Researcher: What surface does this nanobody cover on its target, an Apple domain-containing protein from Penicillium brevicompactum?

Modeller: Several strands and adjoining loops, where aromatic and aliphatic side chains lie beside acidic ones. Every structure and binding effect we discuss is computed, not measured.

Researcher: The target sequence is: MPSIYASVFLATALALSGAQASSECYQSVHNSTMGFFSGAAFSFSYEVQTAADCLNWCGSLEKCQAWLYVGTECDLYRTAPLSVAEIPGFTLGACV

The starting nanobody, numbered sequentially like the target, is: QVQLQESGGGLVQTGGSLRLSCKASGRTFILYPFAWSRQAPGKQREFVASIRWDSGGAYYSGSVKGRFTVSRDNAKETVYLQMNDLKPEDSAVYYCAAGWPGYRPDRLDKYAYWGRGTQVTVSS

This is the structural model for those sequences.
Amino acid sequence: MPSIYASVFLATALALSGAQASSECYQSVHNSTMGFFSGAAFSFSYEVQTAADCLNWCGSLEKCQAWLYVGTECDLYRTAPLSVAEIPGFTLGACV
Amino acid sequence: QVQLQESGGGLVQTGGSLRLSCKASGRTFILYPFAWSRQAPGKQREFVASIRWDSGGAYYSGSVKGRFTVSRDNAKETVYLQMNDLKPEDSAVYYCAAGWPGYRPDRLDKYAYWGRGTQVTVSS
């Protein structure tokens, strides 16, 4: 059974200096990181074999700004996450 | 640990409706997808419906699609199954289940937490 540890992932990343997140934020990969979004994924699949495949799928779509990967599930989002948590098993692609 | 308790089952005539509830208790309700399954006597447990952890979608077996609707209320930590146009073949014990995201919703072997079930009986 997965254990859930809520820890702040400390890529307090020298504070993305107020600039709007670029369309390339999906390339910023965070292991063991869950993202919480304001809305549901606009697209998802349970048949994505790697996090890299999830990233590439997001990159093929103009409206995809972030992605979340767990197991073989890939979820695509139009926005950056509102918050994140350190949770084993999740991989997040987003500016945080 | 998640503990699940179903309610709302009962006896109903063909064509009728019932609404099942699954109250979840424990930590982190919002992280779990939930599924409904059912089992009739002498038959294997079968997938009925599921709802994604982010409430962004529901998945239904072909036998119930269009008649059943799954939903969740995160504030009440409750999952619902609205069952309309009930048929005798819908008679079964209905179970609520929760599991870790990452798998197809009809993979019942991936759901770790199960309720005790609630009986639904549809008379002819």
């Amino acid at each position: 059974m997965p254990s859930i540890y809520a820890s702040v992932f400390l890529a307090t990343a020298l504070a993305l200096s107020g600039a709007q997140a670029s369309s390339e934020c999906y390339q910023s990969v965070h292991n063991s990181t869950m993202g919480f979004f304001s809305g549901a994924a606009f697209s998802f699949s349970y048949e994505v074999q790697t996090a890299a495949d999830c990233l590439n799928w997001c990159g093929s779509l103009e409206k995809c700004q972030a992605w979340l990967y767990v197991g073989t599930e890939c979820d695509l989002y139009r926005t950056a996450p509102l918050s994140v948590a350190e949770i084993p098993g999740f991989t997040l692609g987003a500016c945080v | 640990q998640v503990q699940l308790q179903e309610s709302g089952g009962g006896l109903v005539q063909t064509g009728g409706s019932l609404r099942l509830s699954c109250k979840a208790s424990g930590r982190t309700f919002i992280l779990y997808p939930f599924a409904w399954s059912r089992q009739a006597p002498g038959k294997q447990r079968e997938f009925v419906a599921s709802i994604r952890w982010d409430s962004g979608g529901a998945y239904y077996s072909g036998s119930v699609k269009g008649r059943f609707t799954v939903s969740r209320d995160n504030a009440k930590e409750t999952v619902y199954l609205q069952m309309n146009d009930l048929k005798p073949e819908d008679s079964a014990v209905y179970y609520c289940a929760a599991g870790w995201p990452g798998y197809r919703p009809d993979r019942l072997d991936k759901y770790a937490y199960w309720g005790r079930g609630t009986q639904v009986t549809v008379s002819s």

What about changing its tryptophan 53 and tyrosine 103 to phenylalanine? In CDR2, Trp53 rests on target Met34 and Leu68; in CDR3, Tyr103 grazes target Tyr46 and Glu73.

Modeller: The pair is expected to help, and becomes the reference, our best design so far. Both phenylalanines keep those contacts. Less polar rings may suit the site, but neither change can be credited separately.

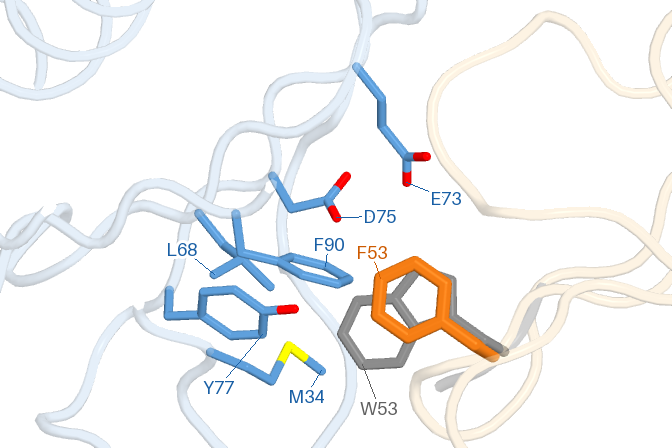
Tryptophan 53 to phenylalanine near target Met34 and Leu68, with the old side chain gray, the new orange and target residues blue. Here and below, any dashes link polar atoms that lie close in one sampled model; the text goes by what most predictions agree on, which may be fewer bonds.

Researcher: And arginine 52 to glycine with proline 105 to tyrosine? Arg52 lies against target Phe44, hydrogen-bonds to Tyr46 and forms salt bridges with Glu73 and Asp75. Pro105 sits on that same tyrosine.

Modeller: This is predicted to be very damaging, with no reliable binding pose. Losing arginine's charge pairing is a plausible cause, though the proline change may contribute.

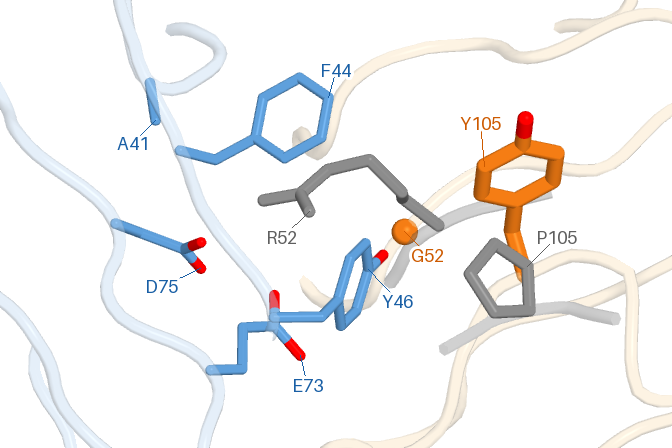
Arginine 52 to glycine and proline 105 to tyrosine, near target Tyr46, Glu73 and Asp75.

Researcher: Suppose we return phenylalanine 53 to tryptophan and change tryptophan 100 to leucine? Phe53 touches target Met34 and Leu68, while Trp100 covers Ile87 and Phe90.

Modeller: That is expected to hurt. Trp53 keeps the packing and adds a hydrogen bond to target Glu73, but Leu100 makes no lasting contact, perhaps lacking the reach.

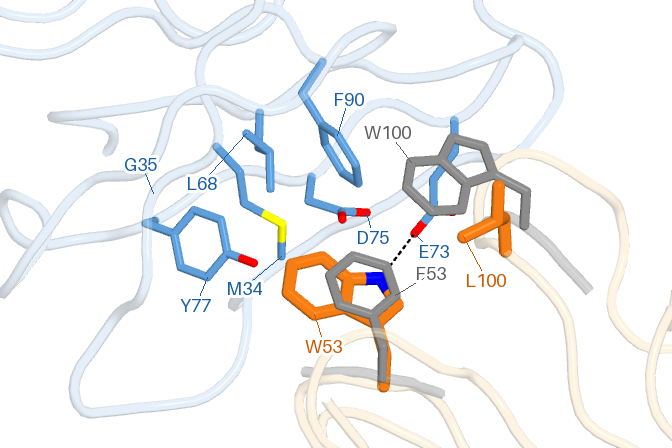
Phenylalanine 53 to tryptophan and tryptophan 100 to leucine, with target Met34, Glu73 and Phe90.

Researcher: How about tryptophan 100 to isoleucine with glycine 102 to tyrosine? Trp100 has its hydrophobic contacts, and Gly102's backbone hydrogen-bonds to the target's Thr72 backbone and Glu73.

Modeller: Expect it to hurt badly: no dependable pose emerges. Isoleucine offers less surface, and tyrosine may crowd the close backbone approach.

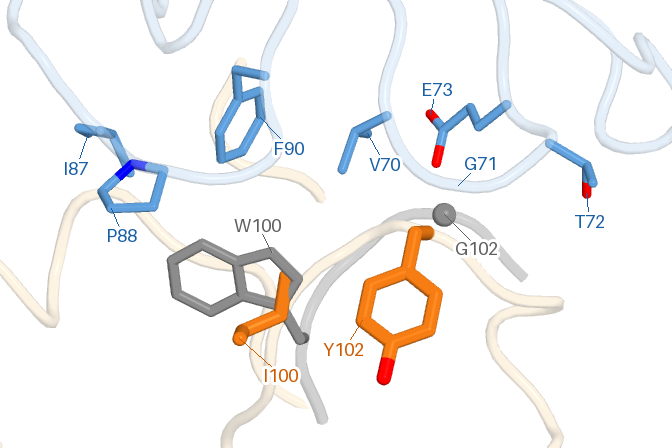
Tryptophan 100 to isoleucine and glycine 102 to tyrosine, beside target Thr72, Ile87 and Phe90.

Researcher: Take tyrosine 59 to aspartate and proline 101 to glutamate. Tyr59 leans on target Phe44, and Pro101 on Val70 and Phe90.

Modeller: They are predicted to be severely damaging, leaving the pose uncertain. An aromatic contact is removed, and the target's Glu73 and Asp75 could repel Glu101.

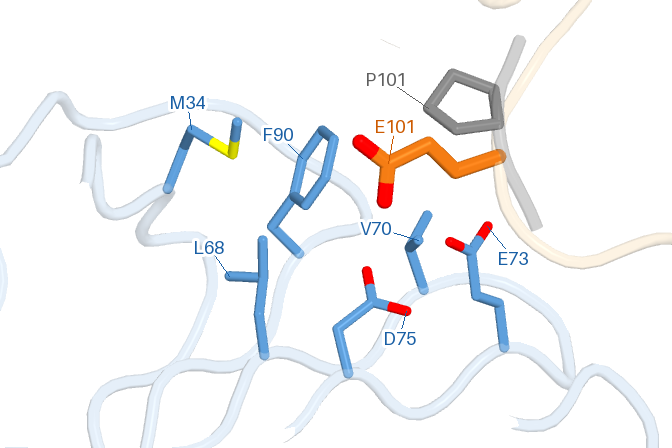
Proline 101 to glutamate, placed on the reference pose near target Glu73 and Asp75.

Researcher: What of tryptophan 100 to valine with phenylalanine 103 to leucine? Trp100 meets target Ile87 and Phe90; Phe103 only brushes Tyr46 and Glu73.

Modeller: This variant is expected to hurt greatly. Val100 has no stable partner and Leu103 just skims target Tyr46. Binder Leu31 also loses target Phe36, and Gly102 its bond to Thr72, suggesting that the rings help position the loops.

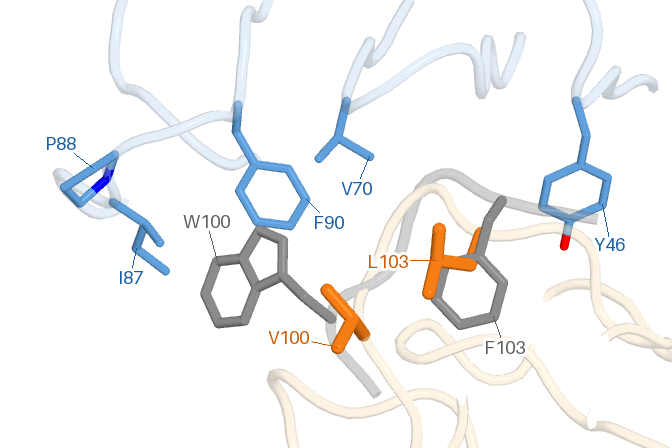
Tryptophan 100 to valine and phenylalanine 103 to leucine, near target Tyr46, Ile87 and Phe90.

Researcher: And arginine 107 to lysine? Arg107 has no consistent target contact.

Modeller: It is predicted to be tolerated, with essentially no effect, so the reference stands. Lysine keeps the charge and likewise stays off the target.

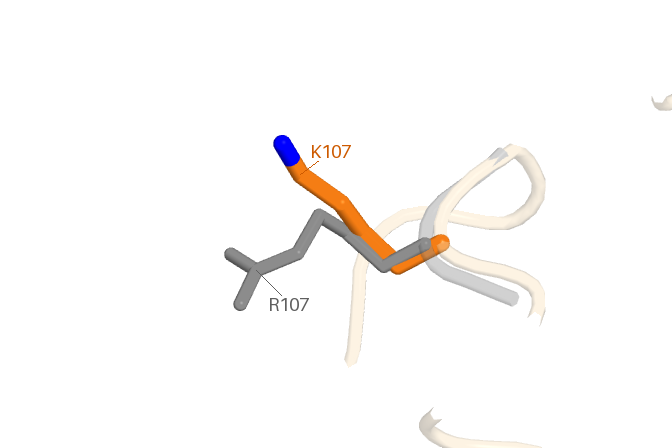
Arginine 107 to lysine, with no target residue near enough to draw.

Researcher: Consider arginine 52 to leucine with arginine 104 to glycine. Arg52 pairs with target Glu73 and Asp75; Arg104 lies on Tyr46 and pairs with Glu47.

Modeller: Predicted binding suffers heavily, and no convincing pose remains. Removing both positive charges probably leaves those acids without partners.

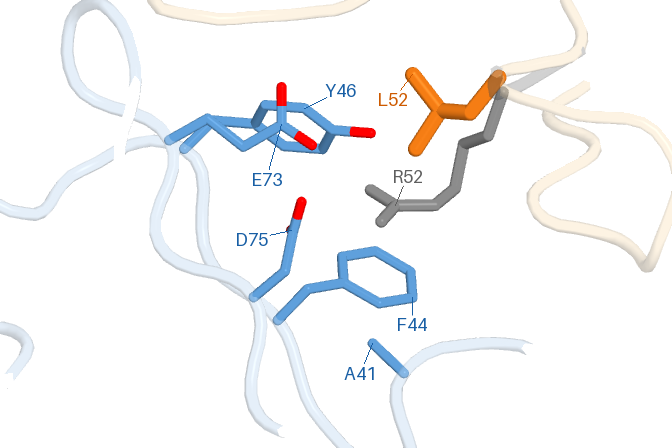
Arginine 52 to leucine, placed on the reference pose near target Glu73 and Asp75.

Researcher: What about proline 101 to alanine with phenylalanine 103 to leucine? Pro101 contacts target Val70 and Phe90, and Phe103 lightly touches Tyr46 and Glu73.

Modeller: Together they are expected to hurt a great deal. Without a trustworthy pose, I can only suggest that packing is lost with nothing gained in exchange.

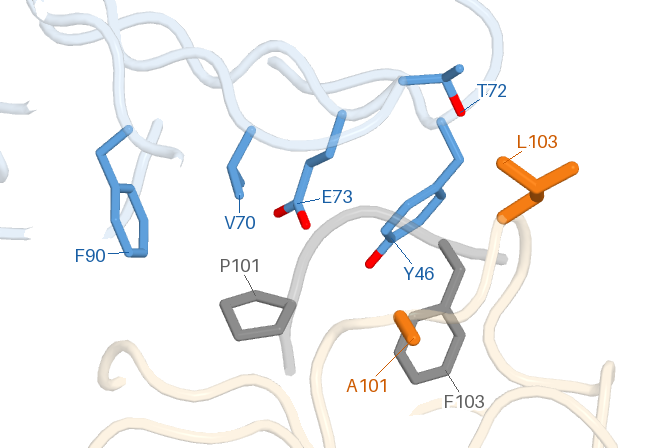
Proline 101 to alanine and phenylalanine 103 to leucine, placed on the reference pose near target Tyr46 and Phe90.

Researcher: In CDR1, Leu31 nestles against target Met34, Phe36 and Ile87. What if we change leucine 31 to valine, and the backbone-bonded glycine 102 to asparagine?

Modeller: The combination is predicted to be highly damaging and yields no clear pose. Valine may fall short of the hydrophobic patch, or asparagine may obstruct the backbone bonds.

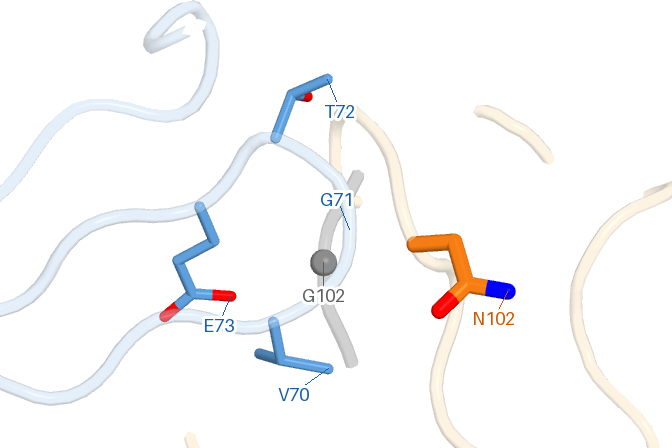
Glycine 102 to asparagine, beside target Thr72 and Glu73.

Researcher: And glycine 102 to alanine with proline 105 to leucine? These hold target Thr72 and Glu73, and Tyr46, respectively.

Modeller: They are expected to hurt sharply; the pose is unresolved. Glycine permits unusual backbone angles and proline restricts them, so either change could reshape CDR3.

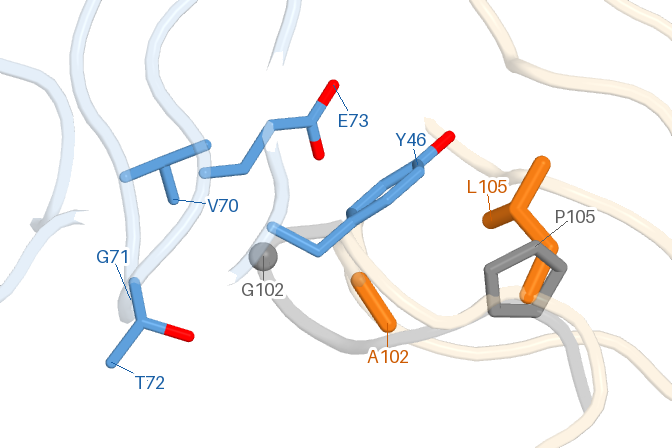
Glycine 102 to alanine and proline 105 to leucine, placed on the reference pose near target Tyr46 and Thr72.

Researcher: How does proline 101 to isoleucine fare with glycine 102 to serine? The old pair spans target Val70, Phe90, Thr72 and Glu73.

Modeller: It is predicted to be very damaging, with no credible pose. Even a small side chain at 102 may disturb the fit, although isoleucine could share the blame.

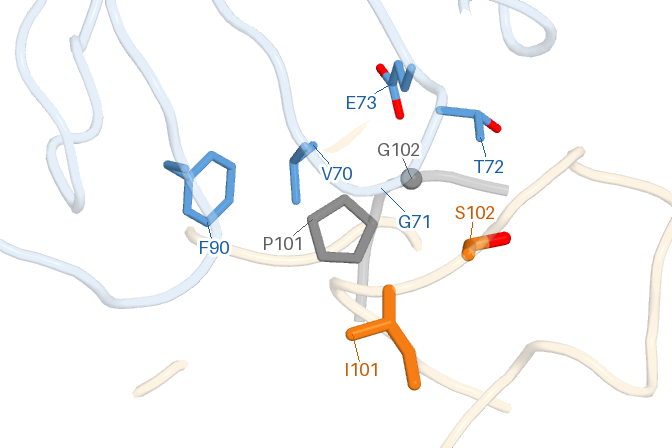
Proline 101 to isoleucine and glycine 102 to serine, near target Val70, Thr72 and Phe90.

Researcher: What about proline 105 to phenylalanine alone, where proline rests on target Tyr46?

Modeller: Even alone, it is expected to hurt substantially. Phe105 scarcely reaches that tyrosine, and binder Pro101 loses target Val70. Proline probably sets the loop's shape as well as making contact.

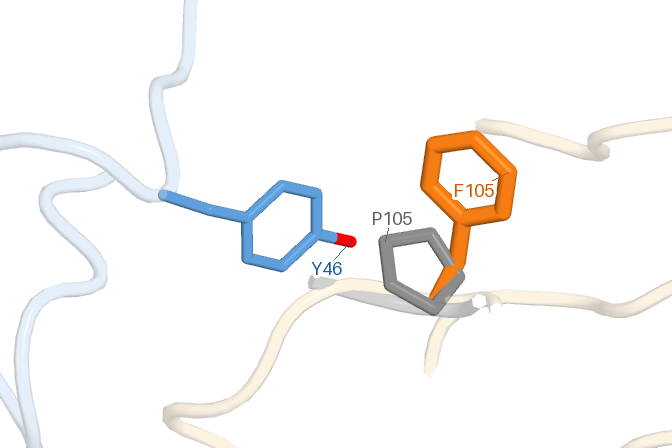
Proline 105 to phenylalanine, beside target Tyr46.

Researcher: And arginine 52 to phenylalanine with glycine 102 to serine? Both old residues engage target Glu73, among their other partners.

Modeller: The variant is predicted to be severely damaging, and its pose is undetermined. Phenylalanine cannot form salt bridges, and serine may strain the loop.

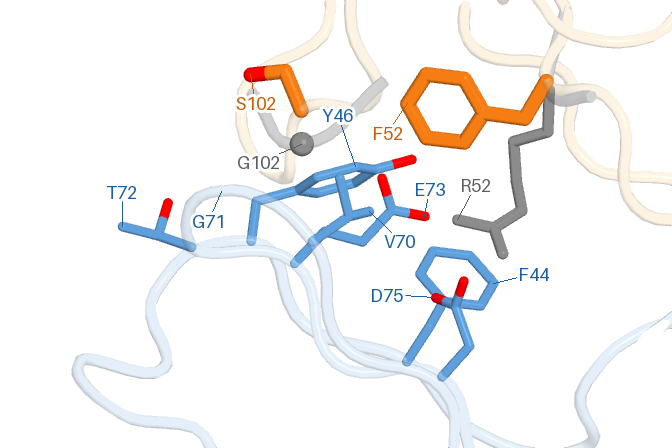
Arginine 52 to phenylalanine and glycine 102 to serine, placed on the reference pose near target Glu73 and Asp75.

Researcher: What about threonine 28 to asparagine with serine 55 to glycine? Neither old residue steadily touches the target.

Modeller: These are predicted to be advantageous, and both join the reference. Neither new residue makes steady contact either, so the contacts do not explain the gain.

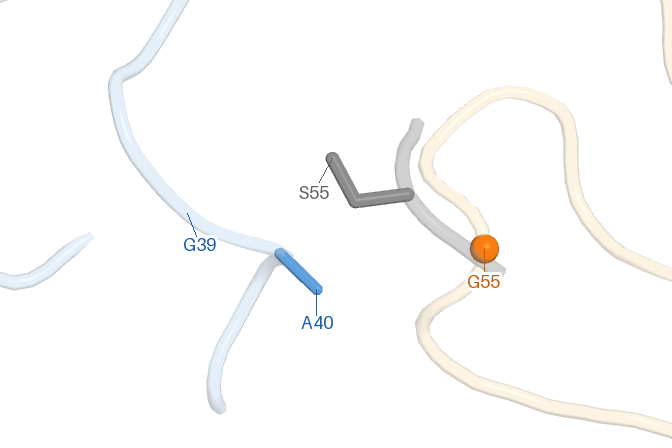
Serine 55 to glycine, near target Gly39 and Ala40.

Researcher: And proline 101 to arginine, where proline sits against target Val70 and Phe90?

Modeller: That is expected to help, and it is carried forward. Arg101 keeps target Phe90 and forms salt bridges with Glu73 and Asp75. These apparently outweigh losing Val70 and other packing: binder Ile30 on target Phe36, Leu31 on Ile87, and Phe53 on Met34. Glutamate, alanine and isoleucine offered no such pairing.

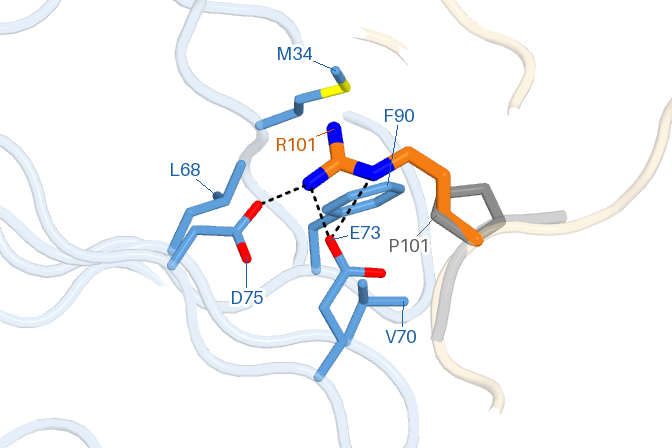
Proline 101 to arginine, near target Glu73, Asp75 and Phe90.

Researcher: Which design is best overall?

Modeller: This last one, carrying Asn28, Phe53, Gly55, Arg101 and Phe103. Its modelled interface is confident, and its predicted binding far better than the start's. Its sequence is: QVQLQESGGGLVQTGGSLRLSCKASGRNFILYPFAWSRQAPGKQREFVASIRFDGGGAYYSGSVKGRFTVSRDNAKETVYLQMNDLKPEDSAVYYCAAGWRGFRPDRLDKYAYWGRGTQVTVSS

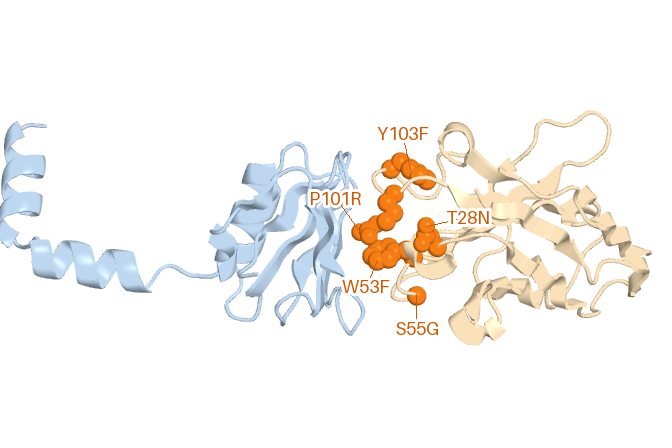
The final complex, with the target pale blue, the binder pale orange and changed side chains as orange spheres.

Researcher: So what does this target want from a binder?

Modeller: The predictions favor positive charge facing its acids: binder Arg52 and Arg101 at Glu73 and Asp75, and Arg104 at Glu47. Around these, they favor hydrophobic packing, with binder Leu31 on target Met34 and Phe36, Tyr59 on Phe44 and Tyr46, and Pro105 on Tyr46. Binder Gly102 supplies backbone bonds to target Thr72 and Glu73, and Asp54 bonds to the Ala41 backbone.

They disfavor removing those arginines, an acid at binder position 101, any side chain at 102, and replacing Pro105. Smaller residues at 100 also fare poorly, although Trp100 is not among the final design's main contacts. Of these warnings, only the one about Pro105 rests on an isolated change; the rest are inferred from pairs.